Editing an antibody Fv against a ribonuclease P protein

We began with an antibody Fv modelled against the ribonuclease P protein component of Candidatus Wildermuthbacteria. Every complex here was a computed model, and every binding outcome a prediction drawn from it, with nothing measured.

The target sequence: MLPKAYRLSRETDFRAVLKEHKGFREDGLFLKAKKKSGHSLRFGIVVGKNVSLRATKRNRFRRVVSEALQKKLLEIKEGYDAVLIALPKAELKSLAEAEAVLEKLLRKASLLKHNP

The starting design, numbered sequentially along each chain: VH: QVQLTESGPGLVAPSQSLSITCTVSGFSLEKDHIHWVRQPPGKGLEWLVVIYADGETYYNSALKSRLSISKDNSKSQVFLKMNSLQTDDTAMYYCARGRVMEYWGQGTTLTVSS VL: DIELTQSPATLSVTPGDSVSLSCRASQSVGKFLHWYQQKSHESPRLLIKYANRRDSGIPSRFSGSGSGTDFTLSINSVETEDFGMYFCQQAFDYPYTFGGGTKLEIK

In silico complex, binder last:
């Protein structure tokens, strides 16, 4: 799971990110990000019933995405609030798959500190 | 260069309140975060509270009823207020800057004694 | 609260020895564990952040490893300036917590 300091939790902050016009899509994930002043970095992860009607599957999907994101946190530019949204019928079968999708998505959004 | 300096009353009586000030230079309080951490004599470190650049705060729940934190960005100062002081609040009090607490002040001693 | 247990409480060594200090968390903290050095009458100094990344200006003889619940700080060829207290700290969940410390002292 993400550390508490990296979690976007306030509804108003979450809504401000979702108002951004530009979003980025890769496989089963959609990303919106809002530039912020300062050095904070926070993520929200949304997995709705359109992914699965079963809460256990939604929670597993959220855990896999969170774990992949946690491994990338130090490589991501600071000064952003971001939301990751699972698209309908999204399926990430492994942590490795989630890492690959997330890497591409962050690169599309220009959120990586540098391109190794 | 980044600097943090704590200042406070030094000695106070039990049941009273106090304010300890962290004065910073070399960075903007609008851009970074400040933690307070205390260390009783000869003992370990206890994290108290953080105030983030955007003003959001998170307190150690064990002390939350007695602590408040605020800041004045224009004066480059962060204030820790403590109420209902007891003798076991005697400690060195540090402010520290950053998400990981990369920079620490020298600390200021608070003694709570009759 | 997440408890951090450091062992041993004291290490007595001769300069030139290599040592390992242990920190164990009561639940997983991922890589969000930091190590600090505190010499007598000084403020804490950040050594290792995020389990294994040296802070700027920290000598290469210091290294960190681990993730989840089991973490190690290693000092290769201890120097006289390294004696003092070492604390681990987790930044995964509030309240942030510190271990009880390991004292590194001259034999």
């Amino acid at each position: 799971m993400l550390p508490k300091a990296y979690r976007l939790s306030r509804e108003t902050d979450f809504r401000a990110v979702l108002k951004e016009h530009k979003g980025f899509r890769e496989d089963g994930l959609f990303l919106k990000a809002k530039k912020k002043s300062g050095h904070s970095l926070r993520f929200g992860i949304v997995v709705g019933k359109n992914v699965s009607l079963r809460a256990t599957k939604r929670n597993r999907f959220r855990r896999v995405v969170s774990e992949a994101l946690q491994k990338k946190l130090l490589e991501i530019k600071e000064g952003y609030d971001a939301v990751l949204i699972a698209l309908p019928k999204a399926e990430l079968k492994s942590l490795a798959e989630a890492e690959a999708v997330l890497e591409k998505l962050l690169r599309k959004a220009s959120l990586l500190k540098h391109n190794p | 260069q980044v600097q943090l300096t704590e200042s406070g009353p030094g000695l106070v009586a039990p049941s009273q309140s106090l304010s300890i000030t962290c004065t910073v230079s070399g960075f903007s309080l609008e851009k970074d975060h400040i933690h307070w951490v205390r260390q009783p004599p000869g003992k370990g470190l206890e994290w108290l509270v953080v105030i983030y650049a955007d003003g959001e705060t998170y307190y150690n729940s064990a002390l939350k009823s007695r602590l408040s934190i605020s800041k004045d960005n224009s004066k480059s100062q962060v204030f820790l207020k403590m109420n209902s002081l007891q003798t076991d609040d005697t400690a060195m009090y540090y402010c520290a800057r950053g998400r990981v607490m990369e920079y620490w002040g020298q600390g200021t001693t608070l003694t709570v004694s009759s | 609260d997440i408890e951090l247990t450091q062992s041993p409480a004291t290490l007595s060594v001769t300069p030139g020895d290599s040592v390992s200090l242990s920190c164990r968390a009561s639940q997983s903290v991922g890589k969000f564990l930091h190590w600090y050095q505190q010499k007598s009458h000084e403020s804490p100094r950040l050594l290792i952040k995020y389990a294994n990344r040296r802070d700027s200006g920290i000598p290469s003889r210091f290294s960190g490893s681990g993730s989840g619940t089991d973490f190690t700080l290693s000092i290769n060829s201890v120097e006289t300036e390294d004696f003092g207290m070492y604390f681990c700290q987790q930044a995964f969940d509030y309240p942030y917590t510190f271990g009880g410390g390991t004292k590194l002292e001259i034999k």

VL covered the target's N-terminus and a nearby helix. VL Phe32 lay against target Pro3, Tyr6, Gln70 and Leu73, while VL Tyr50 and Arg53 met Leu74, and VL Phe92, Asp93 and Tyr94 gathered around the first few target residues. VH Lys31 and Asp32 sat at the target's His39 loop, VH Glu56 formed a salt bridge with target Arg42, and VH Arg99 rested on target Tyr6. Each round edited the best design so far, the parent sequence, and was compared with it.

Round 1. With VH Asp32Gly/VL Tyr94Phe, predicted affinity fell sharply. Asp32, in CDR-H1, had rested against target His39, and Tyr94, in CDR-L3, against target Lys4. The variant could not be placed reliably. Glycine removes a side chain and loosens the backbone, while phenylalanine removes only a hydroxyl, but the round could not separate their effects.

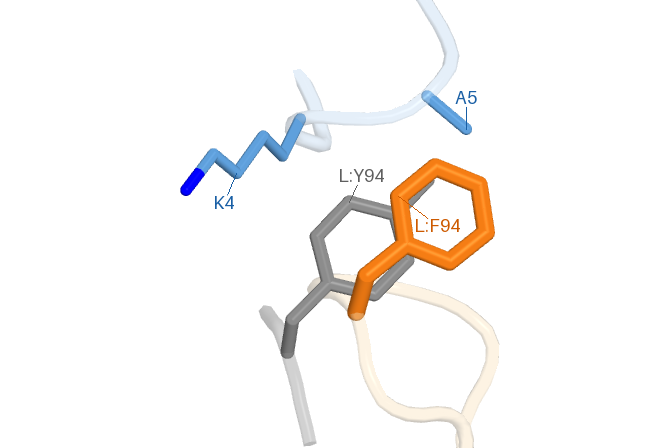
VL Tyr94Phe beside target Lys4 and Ala5, with the old side chain gray, the new one orange and target residues blue. Only one of the repeated predictions is pictured each time, with dashes for its possible hydrogen bonds; the text goes by what most predictions agree on, which may be fewer bonds.

Round 2. VH Asp54Thr/VL Phe32Leu came out far behind in the prediction, with no dependable binding mode. Asp54, in CDR-H2, had only grazed target Arg42, whereas Phe32, in CDR-L1, had spanned target Pro3, Tyr6, Gln70 and Leu73. Losing that broad ring was a plausible cause, although the lost charge could also have mattered.

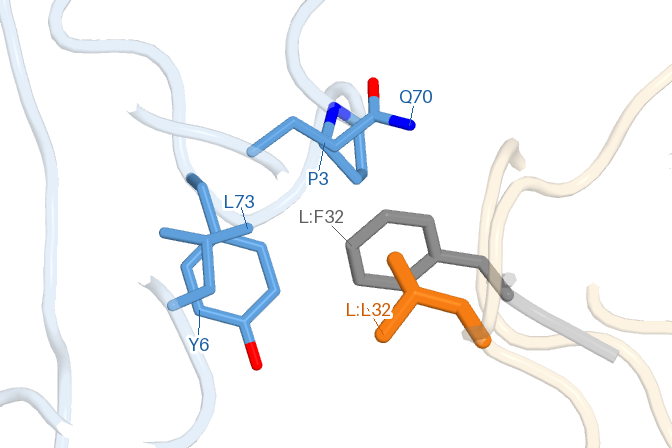
VL Phe32Leu with target Pro3, Tyr6, Gln70 and Leu73.

Round 3. VL Tyr94Asn, on its own, sent computed binding steeply down and left the placement uncertain. An aromatic ring can lie along the hydrocarbon stem of a lysine, as Tyr94 may have done with target Lys4. A short, polar asparagine probably could not supply that surface.

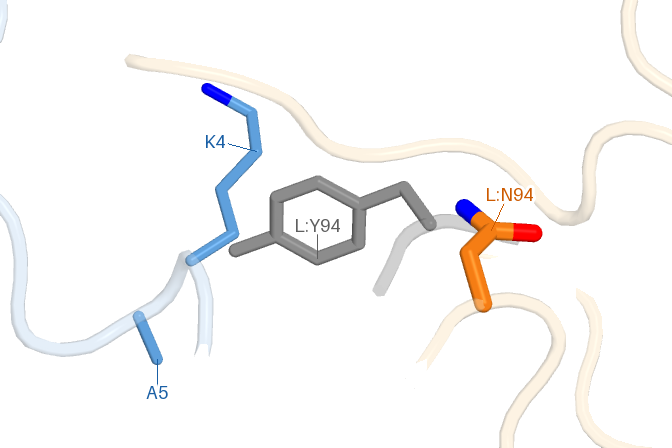
VL Tyr94Asn near target Lys4 and Ala5.

Round 4. VH Lys31Leu/VL Tyr50Gln was predicted to be strongly deleterious. Lys31, in CDR-H1, had touched target Gly38 and made a backbone-to-backbone hydrogen bond with His39. Tyr50, in CDR-L2, had hydrogen-bonded to target Tyr6 and leaned on Leu74. No trustworthy complex emerged, so the loss could have come from either side of the interface.

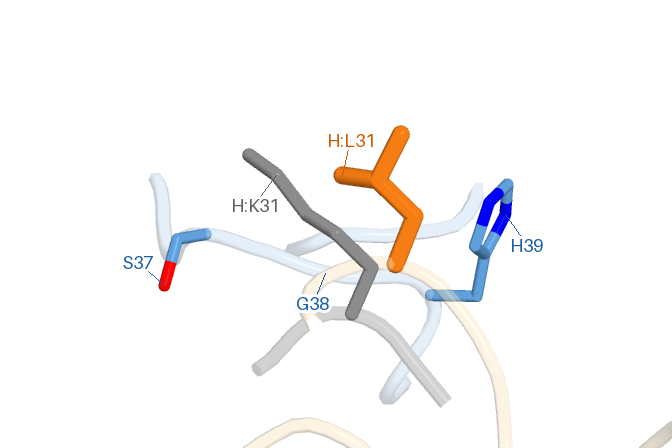
VH Lys31Leu alongside target Ser37, Gly38 and His39.

Round 5. After VL Arg53Val, predicted affinity decreased. The arginine, in CDR-L2, had lain against target Leu74, which valine hardly reached, and a new contact between VH His33 and target Ser40 did not make up the difference. Although Leu74 is hydrophobic, reach seemed to matter more here than a nonpolar side chain.

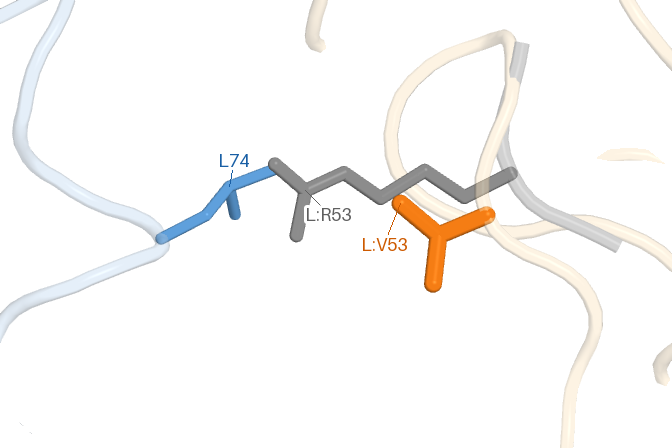
VL Arg53Val next to target Leu74.

Round 6. For VH Arg99Gly/VL Phe92Tyr, computed binding went far down, and the model settled on no convincing arrangement. Arg99, in CDR-H3, had contacted target Tyr6. Phe92, in CDR-L3, had covered target Met1, Leu2 and Pro3 while its backbone bonded to that of Lys4. Stripping away the arginine or adding a hydroxyl near that nonpolar patch could each have been costly.

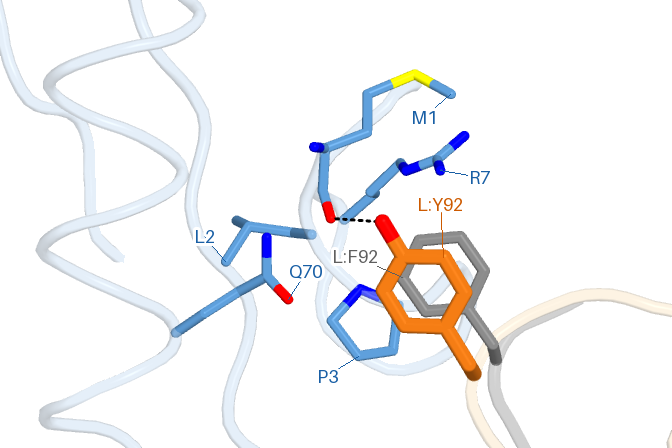
VL Phe92Tyr with target Met1, Leu2, Pro3, Arg7 and Gln70.

Round 7. VL Gly30Ser/Phe92Trp was predicted to be neutral. In CDR-L1, Ser30 hydrogen-bonded to target Gln70, which glycine had only brushed. Trp92 kept the phenylalanine's contacts and also reached Gln70, and VH His33 met target Ser40. The added contacts did not explain the flat result, and the parent sequence stayed as it was.

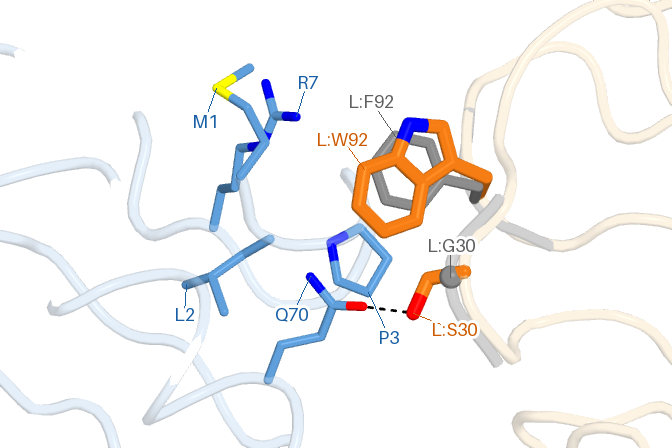
VL Gly30Ser/Phe92Trp with target Met1, Leu2, Pro3, Arg7 and Gln70.

Round 8. VH Lys31Arg/Arg99His came out behind in the prediction. Arg31 preserved the lysine's contacts and added target Ser37. His99 made a hydrogen bond to the backbone of target His39 but gave up Tyr6. That lost contact suggested the shorter side chain at 99 as the cause, though neither edit was tested alone.

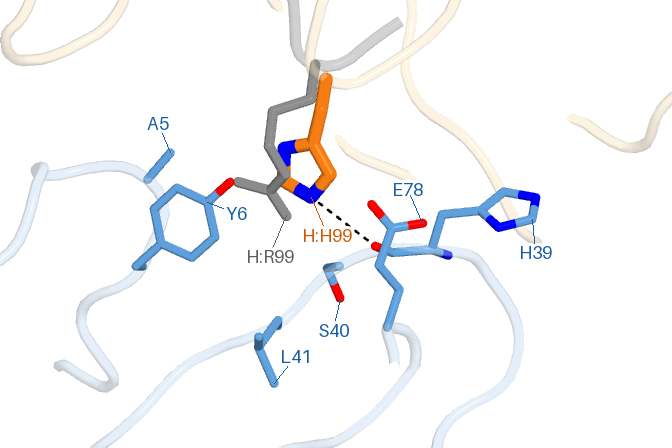
VH Arg99His among target Ala5, Tyr6, His39, Ser40, Leu41 and Glu78.

Round 9. VL Phe32Ile/Tyr94Arg brought a large fall in predicted affinity, and the variant had no reliable placement. Both edits removed aromatic rings, one from the target patch around Pro3 and Tyr6, the other from beside target Lys4. Arginine would also have brought a positive charge near that lysine. Either edit might have been enough.

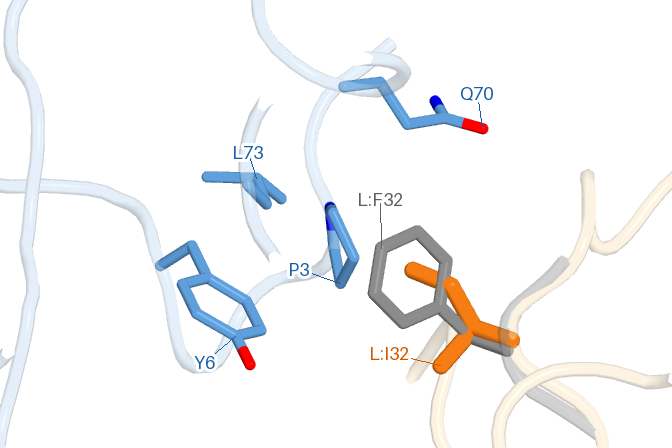
VL Phe32Ile, laid onto the parent sequence's pose, with target Pro3, Tyr6, Gln70 and Leu73.

Round 10. With VL Phe32Trp, predicted affinity rose. Tryptophan touched the same target residues as phenylalanine: Pro3, Tyr6, Gln70 and Leu73. Its larger ring system presumably covered them more fully, a reading consistent with the losses in the pairs containing leucine or isoleucine here. This variant became the parent sequence.

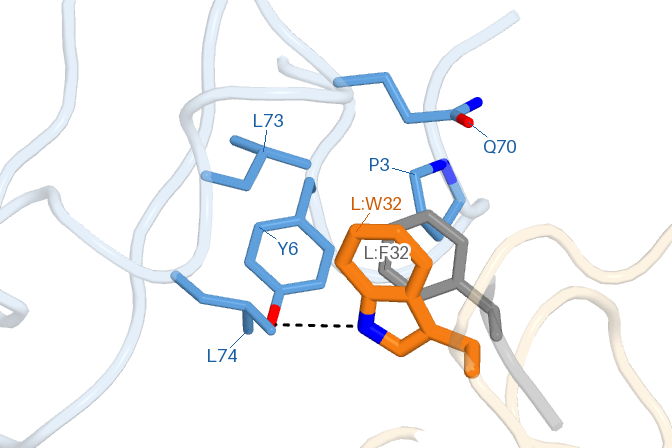
VL Phe32Trp with target Pro3, Tyr6, Gln70, Leu73 and Leu74.

Round 11. VL Tyr50Met was predicted to be highly deleterious, leaving no credible complex. In the new parent sequence, Tyr50 still lay against target Leu74, though its hydrogen bond to Tyr6 was no longer evident. Flexible methionine, like the glutamine tried earlier, may have been a poor substitute for a rigid, flat ring.

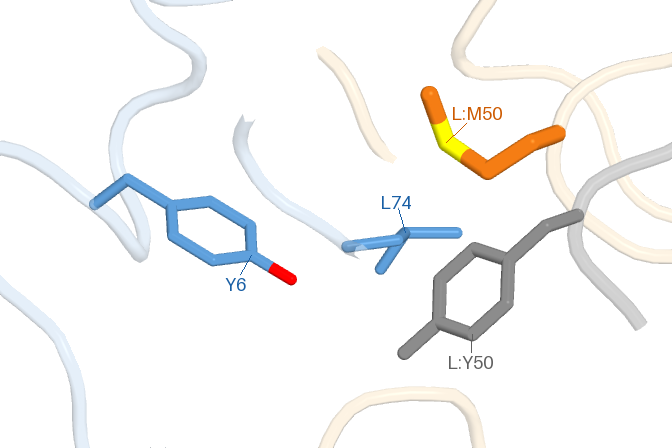
VL Tyr50Met near target Tyr6 and Leu74.

Round 12. Computed binding went down with VL Phe92Leu. Phenylalanine had been touching target Leu2 and Pro3; leucine kept only Pro3, along with the backbone bond to Lys4. VH Glu56 and Tyr58 gained hydrogen bonds to target Ser9, but these apparently did not repay the thinner coverage of the N-terminus.

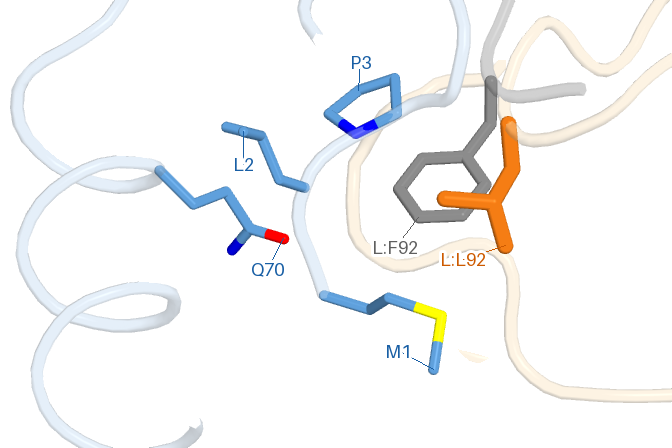
VL Phe92Leu with target Met1, Leu2, Pro3 and Gln70.

Round 13. VL Phe92Trp came out ahead in the prediction and was carried forward. Tryptophan held on to target Leu2, Pro3 and the Lys4 backbone bond, and extended to Met1 and Gln70, so a wider nonpolar face probably helped. The same edit had been part of the neutral pair in round 7, where either Ser30 or the absence of Trp32 might have masked its benefit.

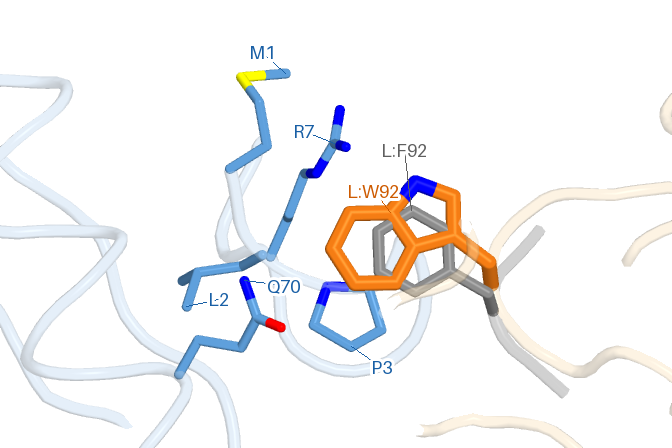
VL Phe92Trp with target Met1, Leu2, Pro3, Arg7 and Gln70.

Round 14. VH Arg99Asn/VL Tyr94Leu decreased predicted affinity greatly, and the binding mode became uncertain. By now Arg99 lay against target Tyr6, hydrogen-bonded to the His39 backbone and formed a salt bridge with Glu78. Asparagine lacked its length and charge, but leucine also removed the ring beside target Lys4, so the blame could not be divided.

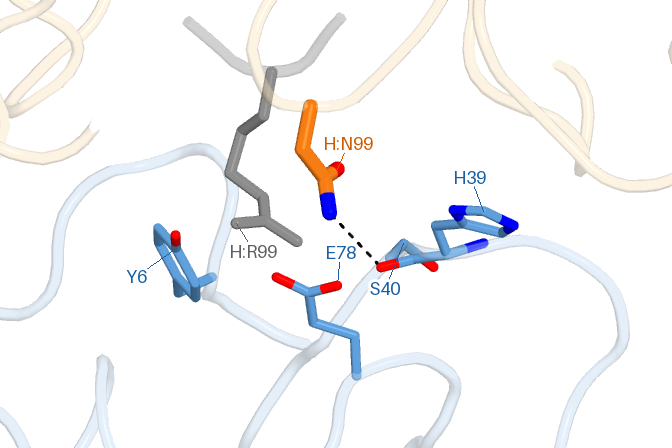
VH Arg99Asn with target Tyr6, His39, Ser40 and Glu78.

Round 15. VH Asp54Ile left computed binding about level and was not kept. The aspartate had no consistent target contact in this parent sequence, and isoleucine only skimmed target Ser37 and Arg42. VH Glu56 also came near the like-charged target Asp13. Position 54 seemed peripheral, which pointed tentatively to VL Phe32Leu as the trouble in round 2.

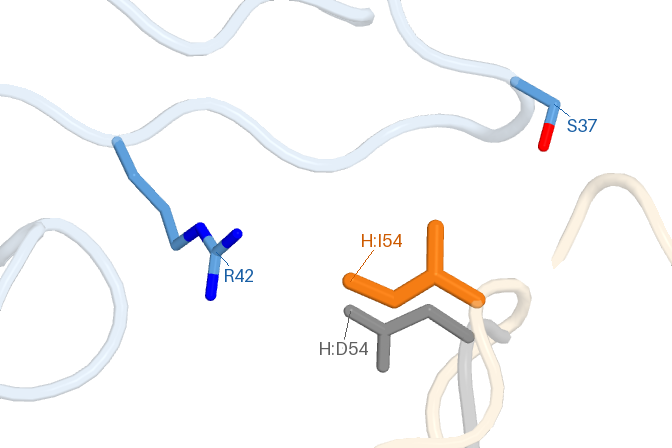
VH Asp54Ile near target Ser37 and Arg42.

Round 16. Predicted affinity increased with VH Tyr52Glu/Glu56Arg, both in CDR-H2, and the pair entered the parent sequence. Tyr52 had scarcely reached target Ala5, whereas Glu52 formed a salt bridge with Arg42. Position 56 traded its salt bridges with target Arg10 and Arg42 for one with Asp13, while still lying against both arginines despite the like charge. The pair may have matched this mixed-charge surface better overall, but neither edit could be credited alone.

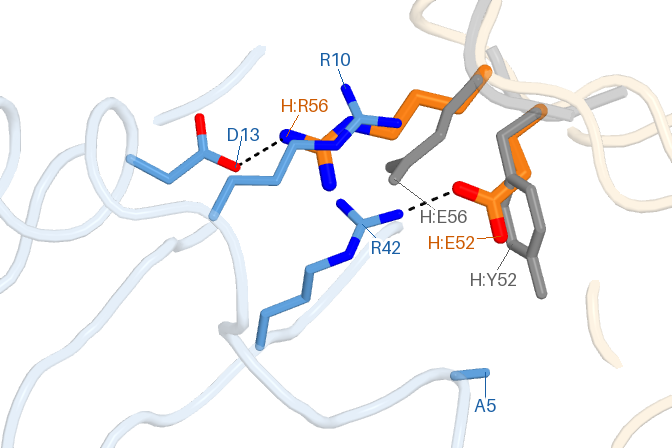
VH Tyr52Glu/Glu56Arg with target Ala5, Arg10, Asp13 and Arg42.

Round 17. VL Tyr94Phe left predicted affinity essentially unchanged, so tyrosine stayed. Phenylalanine kept the contact with target Lys4 and added Ala5. Set beside the asparagine result, this suggested that the ring mattered and the hydroxyl was dispensable. It also made VH Asp32Gly the likelier cause in round 1, although the parent sequence had changed since then.

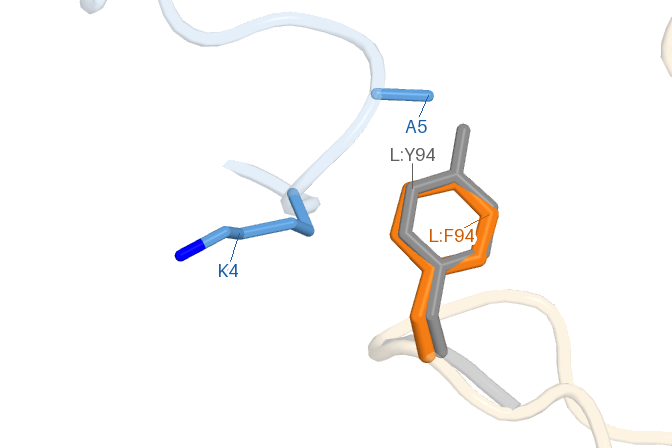
VL Tyr94Phe beside target Lys4 and Ala5.

The best design overall was the one from round 16, carrying VH Tyr52Glu/Glu56Arg and VL Phe32Trp/Phe92Trp. It came out far ahead of the start in the prediction, with a confidently modelled interface in which VH Asp54 also formed a salt bridge with target Arg42.

Its sequence: VH: QVQLTESGPGLVAPSQSLSITCTVSGFSLEKDHIHWVRQPPGKGLEWLVVIEADGRTYYNSALKSRLSISKDNSKSQVFLKMNSLQTDDTAMYYCARGRVMEYWGQGTTLTVSS VL: DIELTQSPATLSVTPGDSVSLSCRASQSVGKWLHWYQQKSHESPRLLIKYANRRDSGIPSRFSGSGSGTDFTLSINSVETEDFGMYFCQQAWDYPYTFGGGTKLEIK

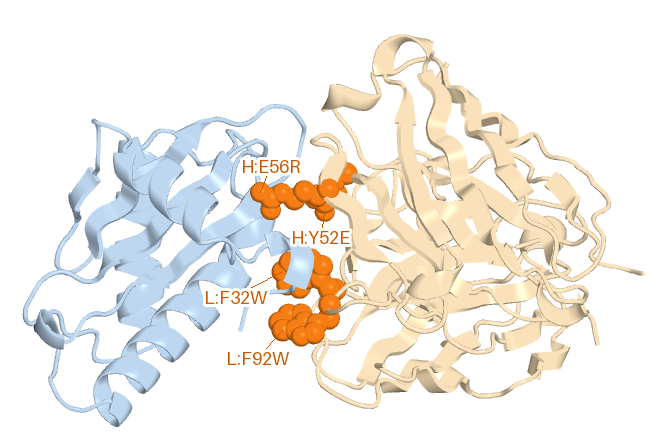
The whole final complex, with the target pale blue, the binder pale orange and the side chains that differ from the start as orange spheres.

So what did this target want? The predictions favored broad aromatic faces on VL: tryptophan at 32 over target Pro3, Tyr6, Gln70 and Leu73, and tryptophan at 92 over the N-terminus. They favored tyrosine at VL 50 and a long side chain such as arginine at VL 53, both against target Leu74, and tyrosine or phenylalanine at VL 94 against target Lys4.

On VH, they favored matched charges: Glu52 and Arg56 together, facing target Arg42 and Asp13, with some freedom at 54. Keeping Arg99 against target Tyr6 and Glu78, and Lys31 and Asp32 at the His39 loop, looked prudent, though that evidence came only from paired edits. Above all, the predictions argued against replacing the VL contact rings with nonaromatic side chains, or shortening a side chain that needed its length to reach the target.